# Designing an antibody against ribonuclease P protein component 2

The target was ribonuclease P protein component 2 from Sulfurisphaera tokodaii: MVIFSYRTRIIYIKKIKNKRDTRAKRYVIFDIISEDNFEIREIEEAVRNSVKELGGKIWLDLSNPKVIMIYNNRGIISTNRIGYKIIIASLPLIKKIKNKEVLLVPRRTTGSLKRAKRLIGIE

The starting binder was an antibody Fv: VH: QVQLQQSGPRLVRPSQTLSLTCAISGDSVTSYNSFWSWIRQSPSRGLEWLGRTKYTNVWLNYYAVSVKSRITVNPDTSRNQFTLQLNSVTPEDTALYYCARMPVDPGGTRYFDYWGQGTLVTVSS VL: QSALTQPASVSGSPGQSITISCTGTSSDIGKYDNVSWYQQHPDKAPKVLLYDVSKRASGVSSRFSGSKSGNTASLTISGLQAEDQADYHCSSYAEGKQQVFGGGTKLTVL

This is the structural model for those sequences.
Amino acid sequence: MVIFSYRTRIIYIKKIKNKRDTRAKRYVIFDIISEDNFEIREIEEAVRNSVKELGGKIWLDLSNPKVIMIYNNRGIISTNRIGYKIIIASLPLIKKIKNKEVLLVPRRTTGSLKRAKRLIGIE
Amino acid sequence: QVQLQQSGPRLVRPSQTLSLTCAISGDSVTSYNSFWSWIRQSPSRGLEWLGRTKYTNVWLNYYAVSVKSRITVNPDTSRNQFTLQLNSVTPEDTALYYCARMPVDPGGTRYFDYWGQGTLVTVSS
Amino acid sequence: QSALTQPASVSGSPGQSITISCTGTSSDIGKYDNVSWYQQHPDKAPKVLLYDVSKRASGVSSRFSGSKSGNTASLTISGLQAEDQADYHCSSYAEGKQQVFGGGTKLTVL
């Protein structure tokens, strides 16, 4: 991403939203490495907070990450073609969830939910 | 119902390697919701945790500081069991050795809900 | 010598309540709420009674209760019964991914 003036960045962001590039789904598969297990909502909140810390509210809104599935210490984050890269960058920055140590490791990104489910061992 | 079955009593000479096996039924050594642990008990030190292992698509291993340089806990997925290996034993390693499951669930963690029957180990010259 | 300190023995009469203490440090009981208690009858493996300070394991009587204040956890047994005569062990999660145990308490029912 090329950094321009503040005014130019806002215009560029608005054009991306208007083109509805956020409709192109992407799925980020990640591993959960921890002594503990966590609920979907706990992981999702941590991911959203990490994205907001890294890219601000603008990138949180554009990427709109949702943790849609956790299975066998692997998860799937639903996002889009514009947002999947900041999701990948944000995952390793999360060190604790509910004051318990965790490492979230991105593994693959795909546009196919069917493939994502197969990759975590569901299908 | 989870059951843990341990190998029988052992007599081991000082400086040798202690090897014990714990067979699991009713659960899997690769369960994503269980740590598999070793704990020993002696009259002088009571219960003493030695180490634990868990599968999370990688193997997490944690060992007690007192034995960290000498201990390995090895899973055997094909036989659904895990082993304790303790190198360079001394008479201070004489104890009753237990394997135990430590569940990982939203309701509670870091406790031992199922235990093996115990294996008496004597280290004597 | 154990990482957690328990009294060596405690006694009580049937029907009474007794409390067993377990004292650790700011690196274990003082830091984490992962405290558990085990009952051990002669020649048997330990059996979990409580975890996370006060939660009862499945099938454990409500006569067993737990609490914690600062670096000290407590197991209370109310309505003491003959079958409660056993050894009792406390355990806590500790810094450095460690697990520690107390030295054990022999409970005698008079």

The site centered on a target strand ending in D31, I32 and I33 and the loop after it, which carried S34, the acidic pair E35 and D36, and N37. Target N72, N73, R74, K100 and E101 lay nearby. All structures and effects on binding described here were inferred by computation, not observed in experiments.

Each mutant was built on and compared with the best design so far, called the template. Residues are numbered sequentially along each chain, not by an antibody scheme.

Mutant 1. Heavy-chain N57Y replaced a CDR-H2 asparagine that hydrogen-bonded to target R74 and the backbone of N72. Predicted binding was reduced. The tyrosine kept both bonds and spread over target D31, N72, N73 and R74, so lost contacts did not explain the result. The ring may have been an awkward fit for this polar patch.

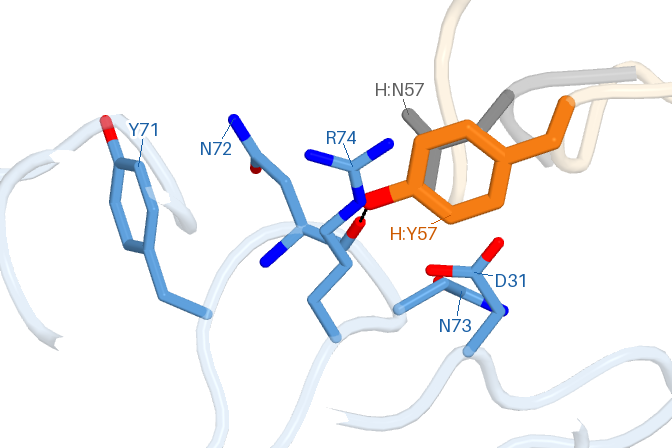
Heavy-chain N57Y, with the old side chain in gray, the new one in orange, and target D31, Y71, N72, N73 and R74 in blue. Throughout, dashed lines are the polar contacts of just the one model drawn; the discussion ignores those that don't recur across predictions.

Mutant 2. Heavy-chain Y32S and T56Y changed a CDR-H1 tyrosine resting on target N72 and N73 and a CDR-H2 threonine grazing target I32, I33, S34 and N73. Predicted binding was far weaker, and the antibody could not be placed reliably on the target. Removing one ring may have cost support, or adding the other may have crowded the strand.

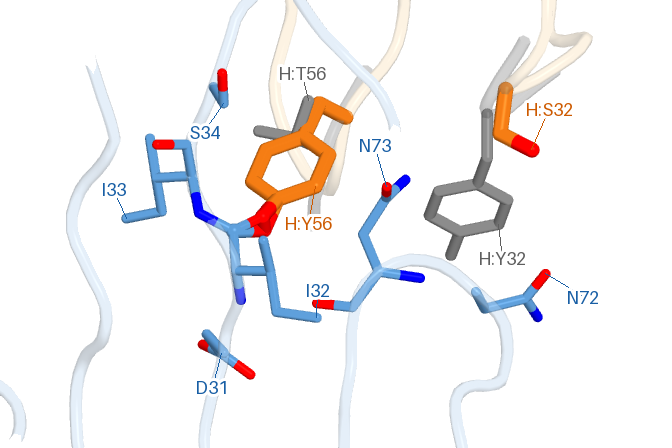
Heavy-chain Y32S and T56Y near target D31 to S34, N72 and N73.

Mutant 3. Heavy-chain K54R exchanged a CDR-H2 lysine that only brushed target N73. The replacement was predicted to improve binding, and this mutant became the template. The arginine hydrogen-bonded to target N37 and the backbone of S34. Since the charge stayed the same, the gain probably came from its broad guanidinium group, which can donate hydrogen bonds in several directions.

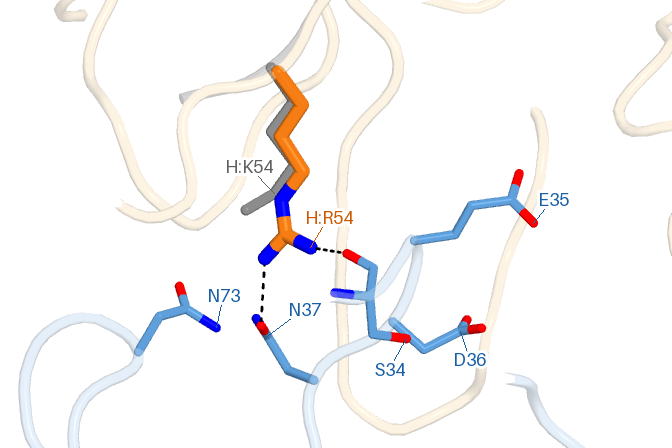
Heavy-chain K54R with target S34, E35, D36, N37 and N73.

Mutant 4. Heavy-chain Y32F took the hydroxyl off the ring lying against target N72 and N73. Predicted binding was weaker. The phenylalanine kept that packing and its backbone bonded to target N37, but heavy-chain N57 lost its bond to target R74, and heavy-chain L60 came away from target I33. The cost may have lain in these indirect shifts.

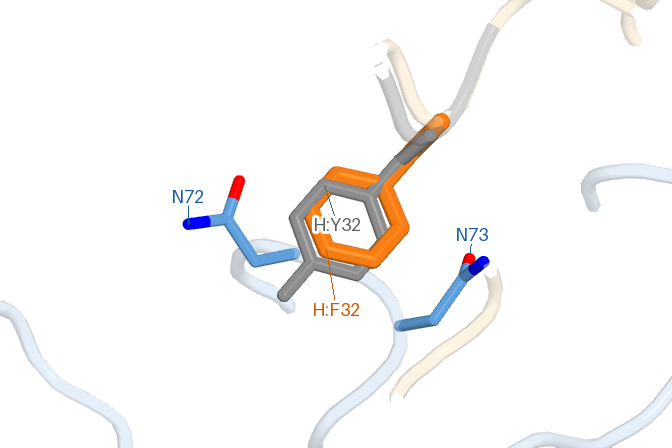
Heavy-chain Y32F beside target N72 and N73.

Mutant 5. Heavy-chain Y32F and N57Y were combined, altering both the ring on target N72 and N73 and the asparagine bonded to target N72 and R74. Predicted binding was probably reduced. Both new rings met the target, but heavy-chain Y57 made no hydrogen bond to target R74, and heavy-chain L60 again left target I33. Neither replacement appeared to rescue the other.

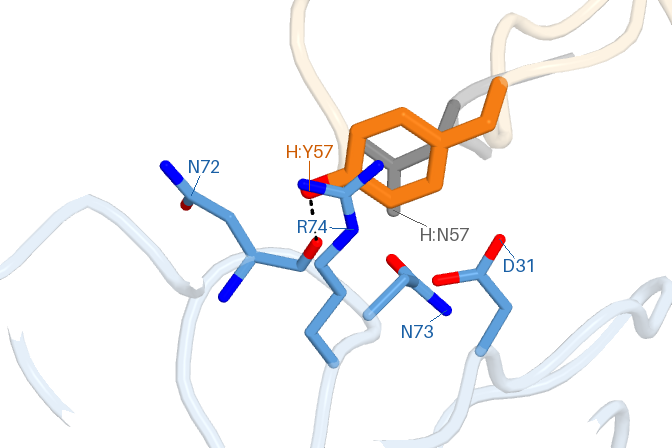
Heavy-chain N57Y with target D31, N72, N73 and R74.

Mutant 6. Heavy-chain P106Q changed a CDR-H3 proline at the fringe of target N37, E39 and K98, while light-chain Y93K removed a tyrosine hydrogen-bonded to target E35. Predicted binding was essentially unchanged, and the template was kept. The glutamine lay along target N37, F38 and E39 and bonded through its backbone to K100, whereas the lysine found no lasting partner. Gain and loss may have cancelled.

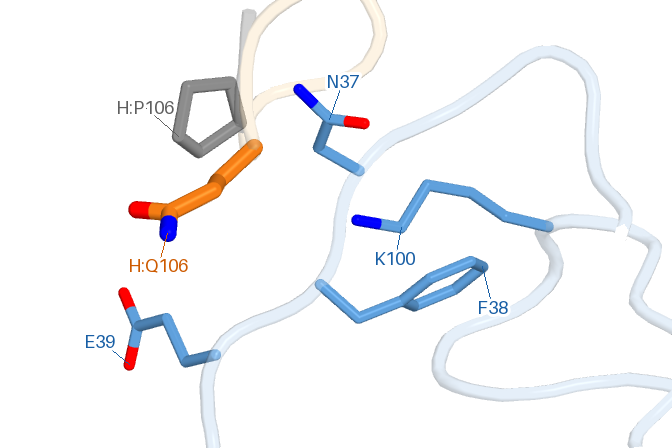
Heavy-chain P106Q with target N37, F38, E39 and K100.

Mutant 7. Heavy-chain N57F replaced the asparagine bonded to target N72 and R74, and heavy-chain T109S changed a residue with no stable target contact. The pair was predicted to impair binding. The serine stayed uninvolved, and the phenylalanine touched target D31, N73 and R74 without hydrogen bonding. Heavy-chain V58 and L60 also lost their hold on target I33, suggesting that the ring disturbed the seating of CDR-H2.

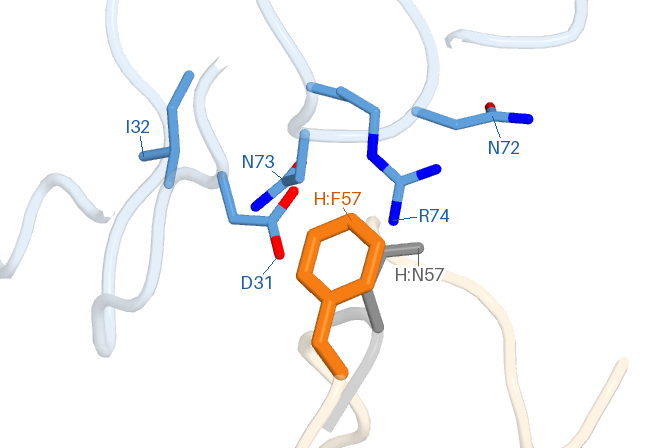
Heavy-chain N57F near target D31, I32, N72, N73 and R74.

Mutant 8. Heavy-chain R54T shortened the arginine linking target S34 and N37, and light-chain Y93R replaced the tyrosine on target E35. Predicted binding was greatly reduced, with no dependable binding arrangement to inspect. Threonine probably could not span the arginine's partners, although the light-chain replacement may also have contributed.

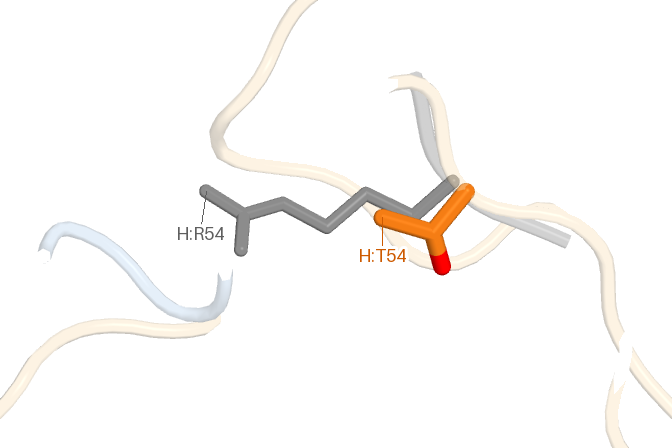
Heavy-chain R54T, with the previous binder superimposed on the new pose.

Mutant 9. Heavy-chain N57H put a small polar ring in place of the amide that bonded to target R74 and the N72 backbone. Predicted binding was weaker. The histidine preserved both bonds and added contact with target D31 and N73, so the contacts offered no clear cause. As with tyrosine, ring shape may have mattered more than hydrogen-bonding ability.

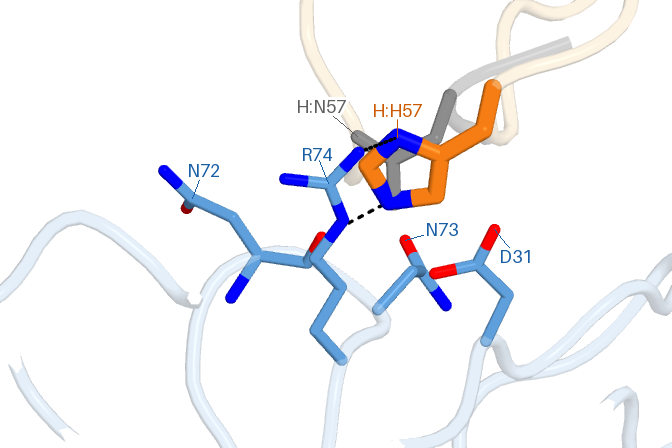
Heavy-chain N57H with target D31, N72, N73 and R74.

Mutant 10. Heavy-chain F35R and V104A replaced two hydrophobic residues, the phenylalanine against target E35 and the valine against target D36 and N37. Predicted binding was stronger, and both replacements entered the template. The arginine formed a salt bridge with target D36 and bonded to the E35 backbone, while the alanine's backbone bonded to target N37. Heavy-chain R110 gave up its salt bridge to target E35, and light-chain Y93 its hydrogen bond. A positive charge plausibly suited the acidic loop, and alanine may have made room, but neither was tested alone.

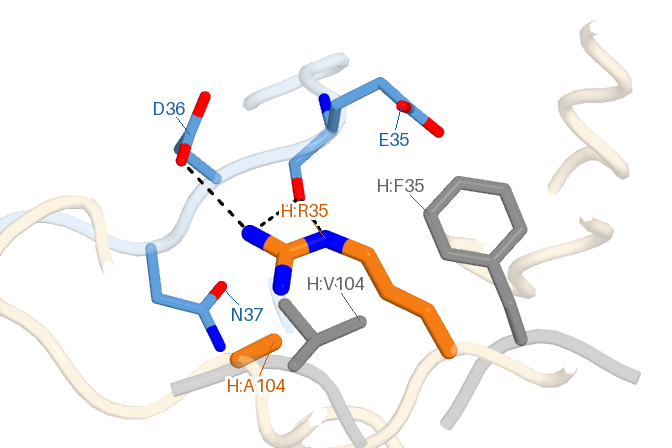
Heavy-chain F35R and V104A around target E35, D36 and N37.

Mutant 11. Heavy-chain N57F, at the asparagine bonded to target N72 and R74, was paired with heavy-chain A104S, at the alanine whose backbone held target N37. Predicted binding was reduced. The serine kept the backbone bond, while the phenylalanine leaned on target D31, N73 and R74 and lost the asparagine's hydrogen bonds. That made the ring the likelier cause.

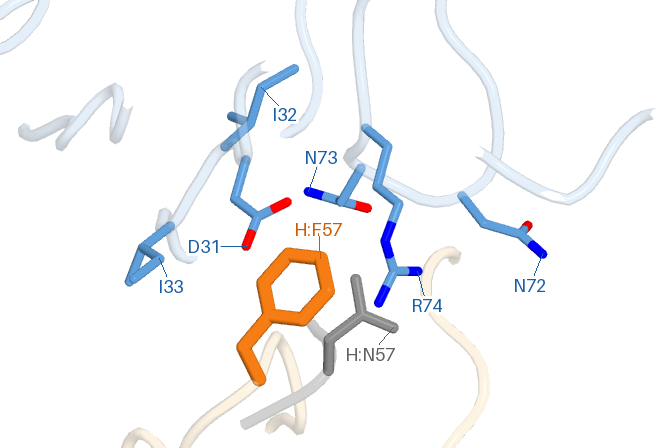
Heavy-chain N57F with target D31 to I33 and N72 to R74.

Mutant 12. Heavy-chain R35K changed the arginine engaging target D36 and the E35 backbone, and light-chain K31T removed a positive charge near target K96. Predicted binding was about the same, so the template stood. The new lysine kept the backbone bond but not the salt bridge, and the threonine made no persistent contact. Reduced repulsion, or a restored bond from light-chain Y93 to target E35, may have offset the loss.

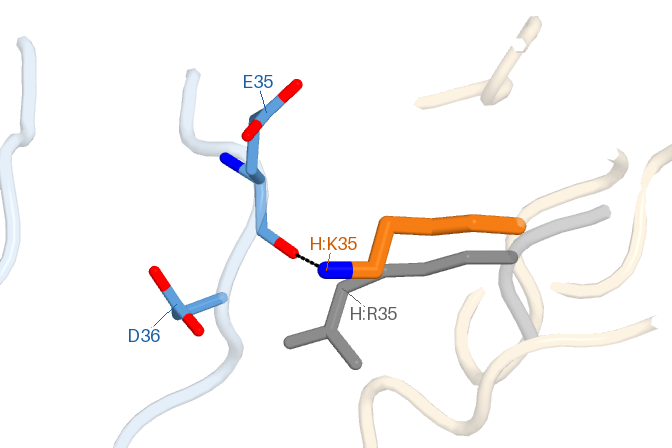
Heavy-chain R35K beside target E35 and D36.

Mutant 13. Heavy-chain Y32F was tried on the updated template, where the tyrosine lay on target N72 and N73 and bonded through its backbone to N37. It was again predicted to impair binding. The phenylalanine retained all of these contacts, leaving the decline without an evident explanation.

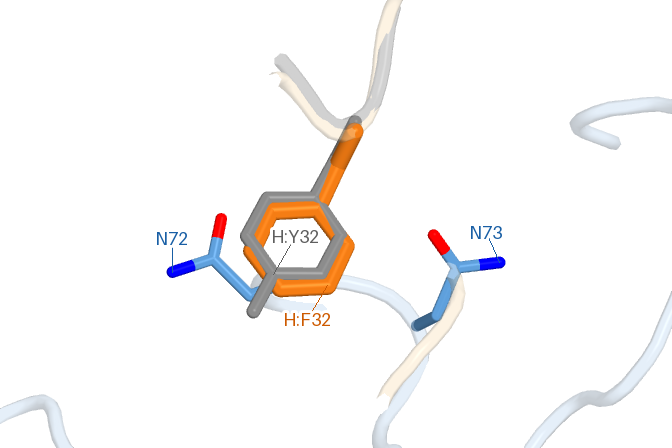
Heavy-chain Y32F with target N72 and N73.

Mutant 14. Heavy-chain N57F, this time alone, removed the amide bonded to target N72 and R74. Predicted binding was weaker. The ring traded those bonds for packing against target D31, N73 and R74, and new backbone bonds from heavy-chain G107 and G108 to target N37 did not make up the difference. Rings seemed to fit this position poorly, whether polar or not.

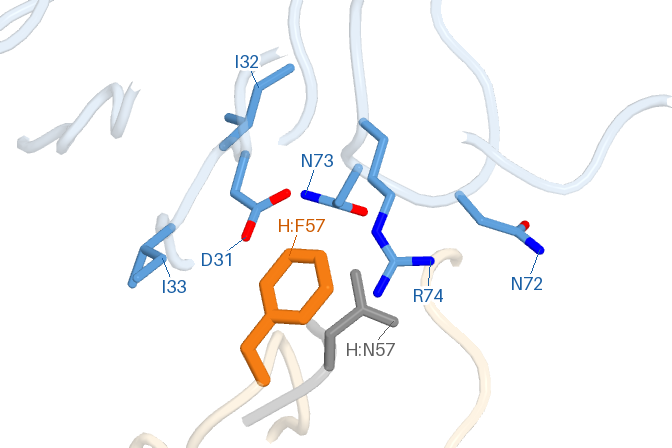
Heavy-chain N57F near target D31 to I33 and N72 to R74.

Mutant 15. Heavy-chain L60S shrank a leucine covering target I33 and S34, and light-chain N34E replaced an asparagine hydrogen-bonded to target K100. Predicted binding was much weaker. The glutamate made a salt bridge with target K100, but the serine lost touch with the target, and heavy-chain R52 and R54 no longer lay against target E35. The added charge pair was probably a poor exchange for hydrophobic packing, though the two effects were not separated.

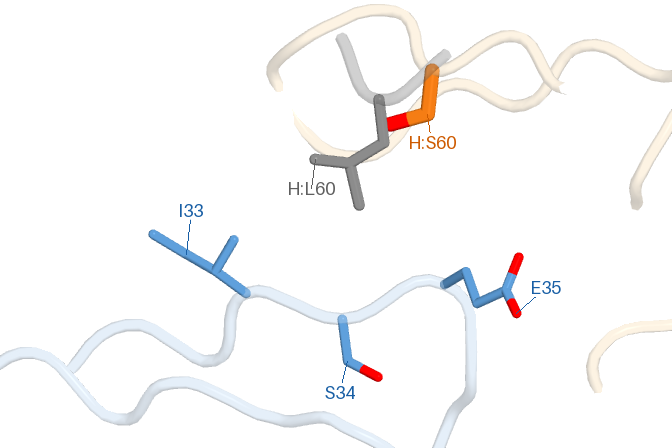
Heavy-chain L60S with target I33, S34 and E35.

Mutant 16. Heavy-chain Y32F and T56S changed the tyrosine on target N72 and N73 and the threonine that now rested on target N73. Predicted binding was improved, and both were carried into the template. The phenylalanine kept the tyrosine's contacts, while the serine hydrogen-bonded to target N73 and the backbones of I32 and S34. Heavy-chain N57 also released the target N72 backbone and bonded to that of I32. Because Y32F alone had lowered predicted binding on the same template, the gain pointed to T56S. Dropping the methyl group likely let the hydroxyl settle against the strand.

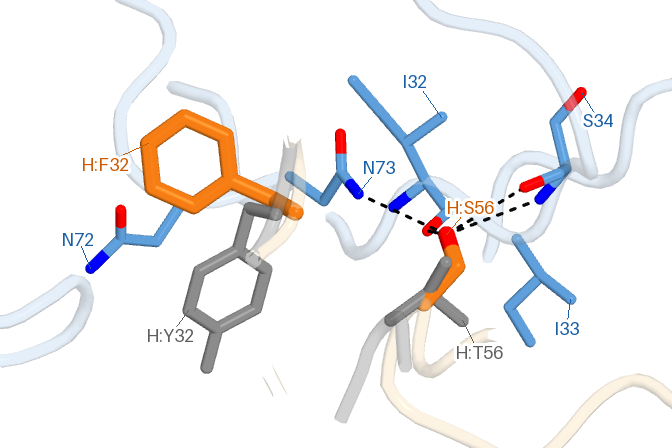
Heavy-chain Y32F and T56S with target I32, I33, S34, N72 and N73.

Mutant 17. Heavy-chain N33Q lengthened a CDR-H1 side chain that hydrogen-bonded to target N37. Predicted binding was practically unchanged, and the replacement was not kept. The glutamine only skimmed target N37. The original bond may have mattered little because other heavy-chain residues also held that asparagine.

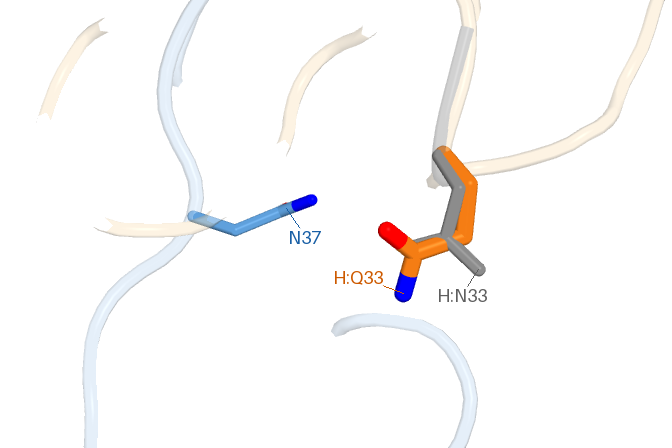
Heavy-chain N33Q beside target N37.

Mutant 18. Heavy-chain R54T and N57S shortened the arginine bonded to target S34, E35 and N37 and the asparagine bonded to target I32, N73 and R74. Together they were predicted to impair binding severely. All those bonds disappeared, leaving the threonine in faint contact with target E35 and the serine against target D31. Heavy-chain R35 also lost its salt bridge to target D36, which suggested that these polar contacts supported one another.

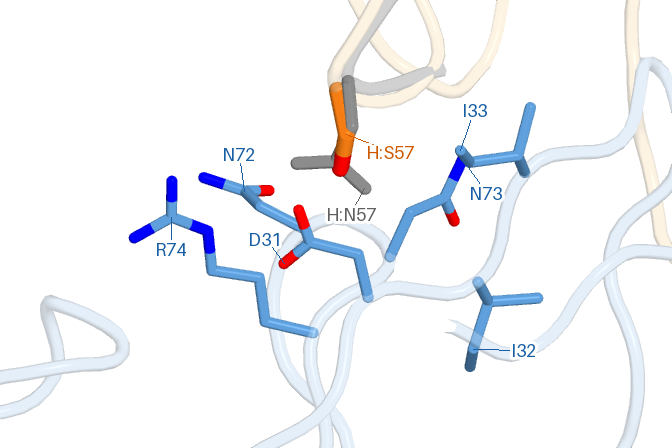
Heavy-chain N57S with target D31 to I33 and N72 to R74.

The best design was mutant 16, which carried heavy-chain Y32F, F35R, K54R, T56S and V104A with the original light chain. Its predicted binding was far stronger than that of the starting antibody, and its interface was modelled with confidence.

Its sequence was: VH: QVQLQQSGPRLVRPSQTLSLTCAISGDSVTSFNSRWSWIRQSPSRGLEWLGRTRYSNVWLNYYAVSVKSRITVNPDTSRNQFTLQLNSVTPEDTALYYCARMPADPGGTRYFDYWGQGTLVTVSS VL: QSALTQPASVSGSPGQSITISCTGTSSDIGKYDNVSWYQQHPDKAPKVLLYDVSKRASGVSSRFSGSKSGNTASLTISGLQAEDQADYHCSSYAEGKQQVFGGGTKLTVL

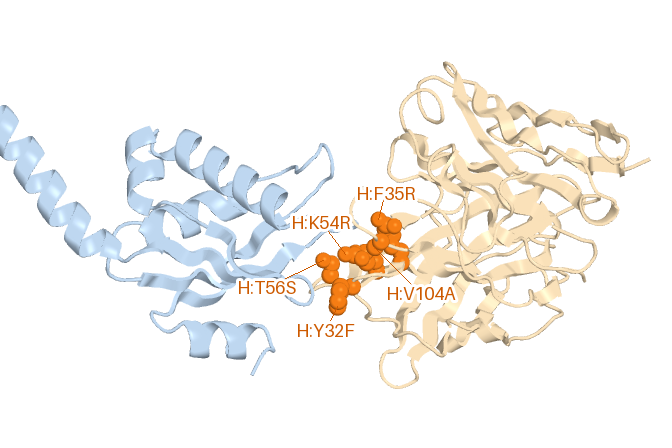
The final complex, with the target in pale blue, the binder in pale orange and the side chains that differ from the start as orange spheres.

At the target's acidic loop, the predictions favored long, positively charged hydrogen-bond donors. Heavy-chain R35, R52 and R110 formed salt bridges with target E35 or D36, while heavy-chain R54 held the loop's backbone and N37. Arginine was preferred to lysine at heavy-chain position 54, whereas lysine was tolerated at 35 alongside a light-chain replacement. A small residue sufficed at heavy-chain 104, which bonded through its backbone.

Along the target strand, they favored compact polar side chains, serine at heavy-chain 56 and asparagine at 57, with hydrophobic heavy-chain V58 and L60 covering target I33. An aromatic ring at heavy-chain 32 suited target N72 and N73. Tyrosine did better there than phenylalanine in direct comparisons, but was never tried with heavy-chain S56.

The predictions argued against rings at heavy-chain 57, even when they added contacts. The largest predicted losses came with heavy-chain R54T, L60S, or Y32S with T56Y, always in double mutants, so individual blame remained uncertain. The favored binder kept its arginines around the acidic loop, its hydrophobic cover on target I33, and small hydrogen-bonding side chains against the target's backbone.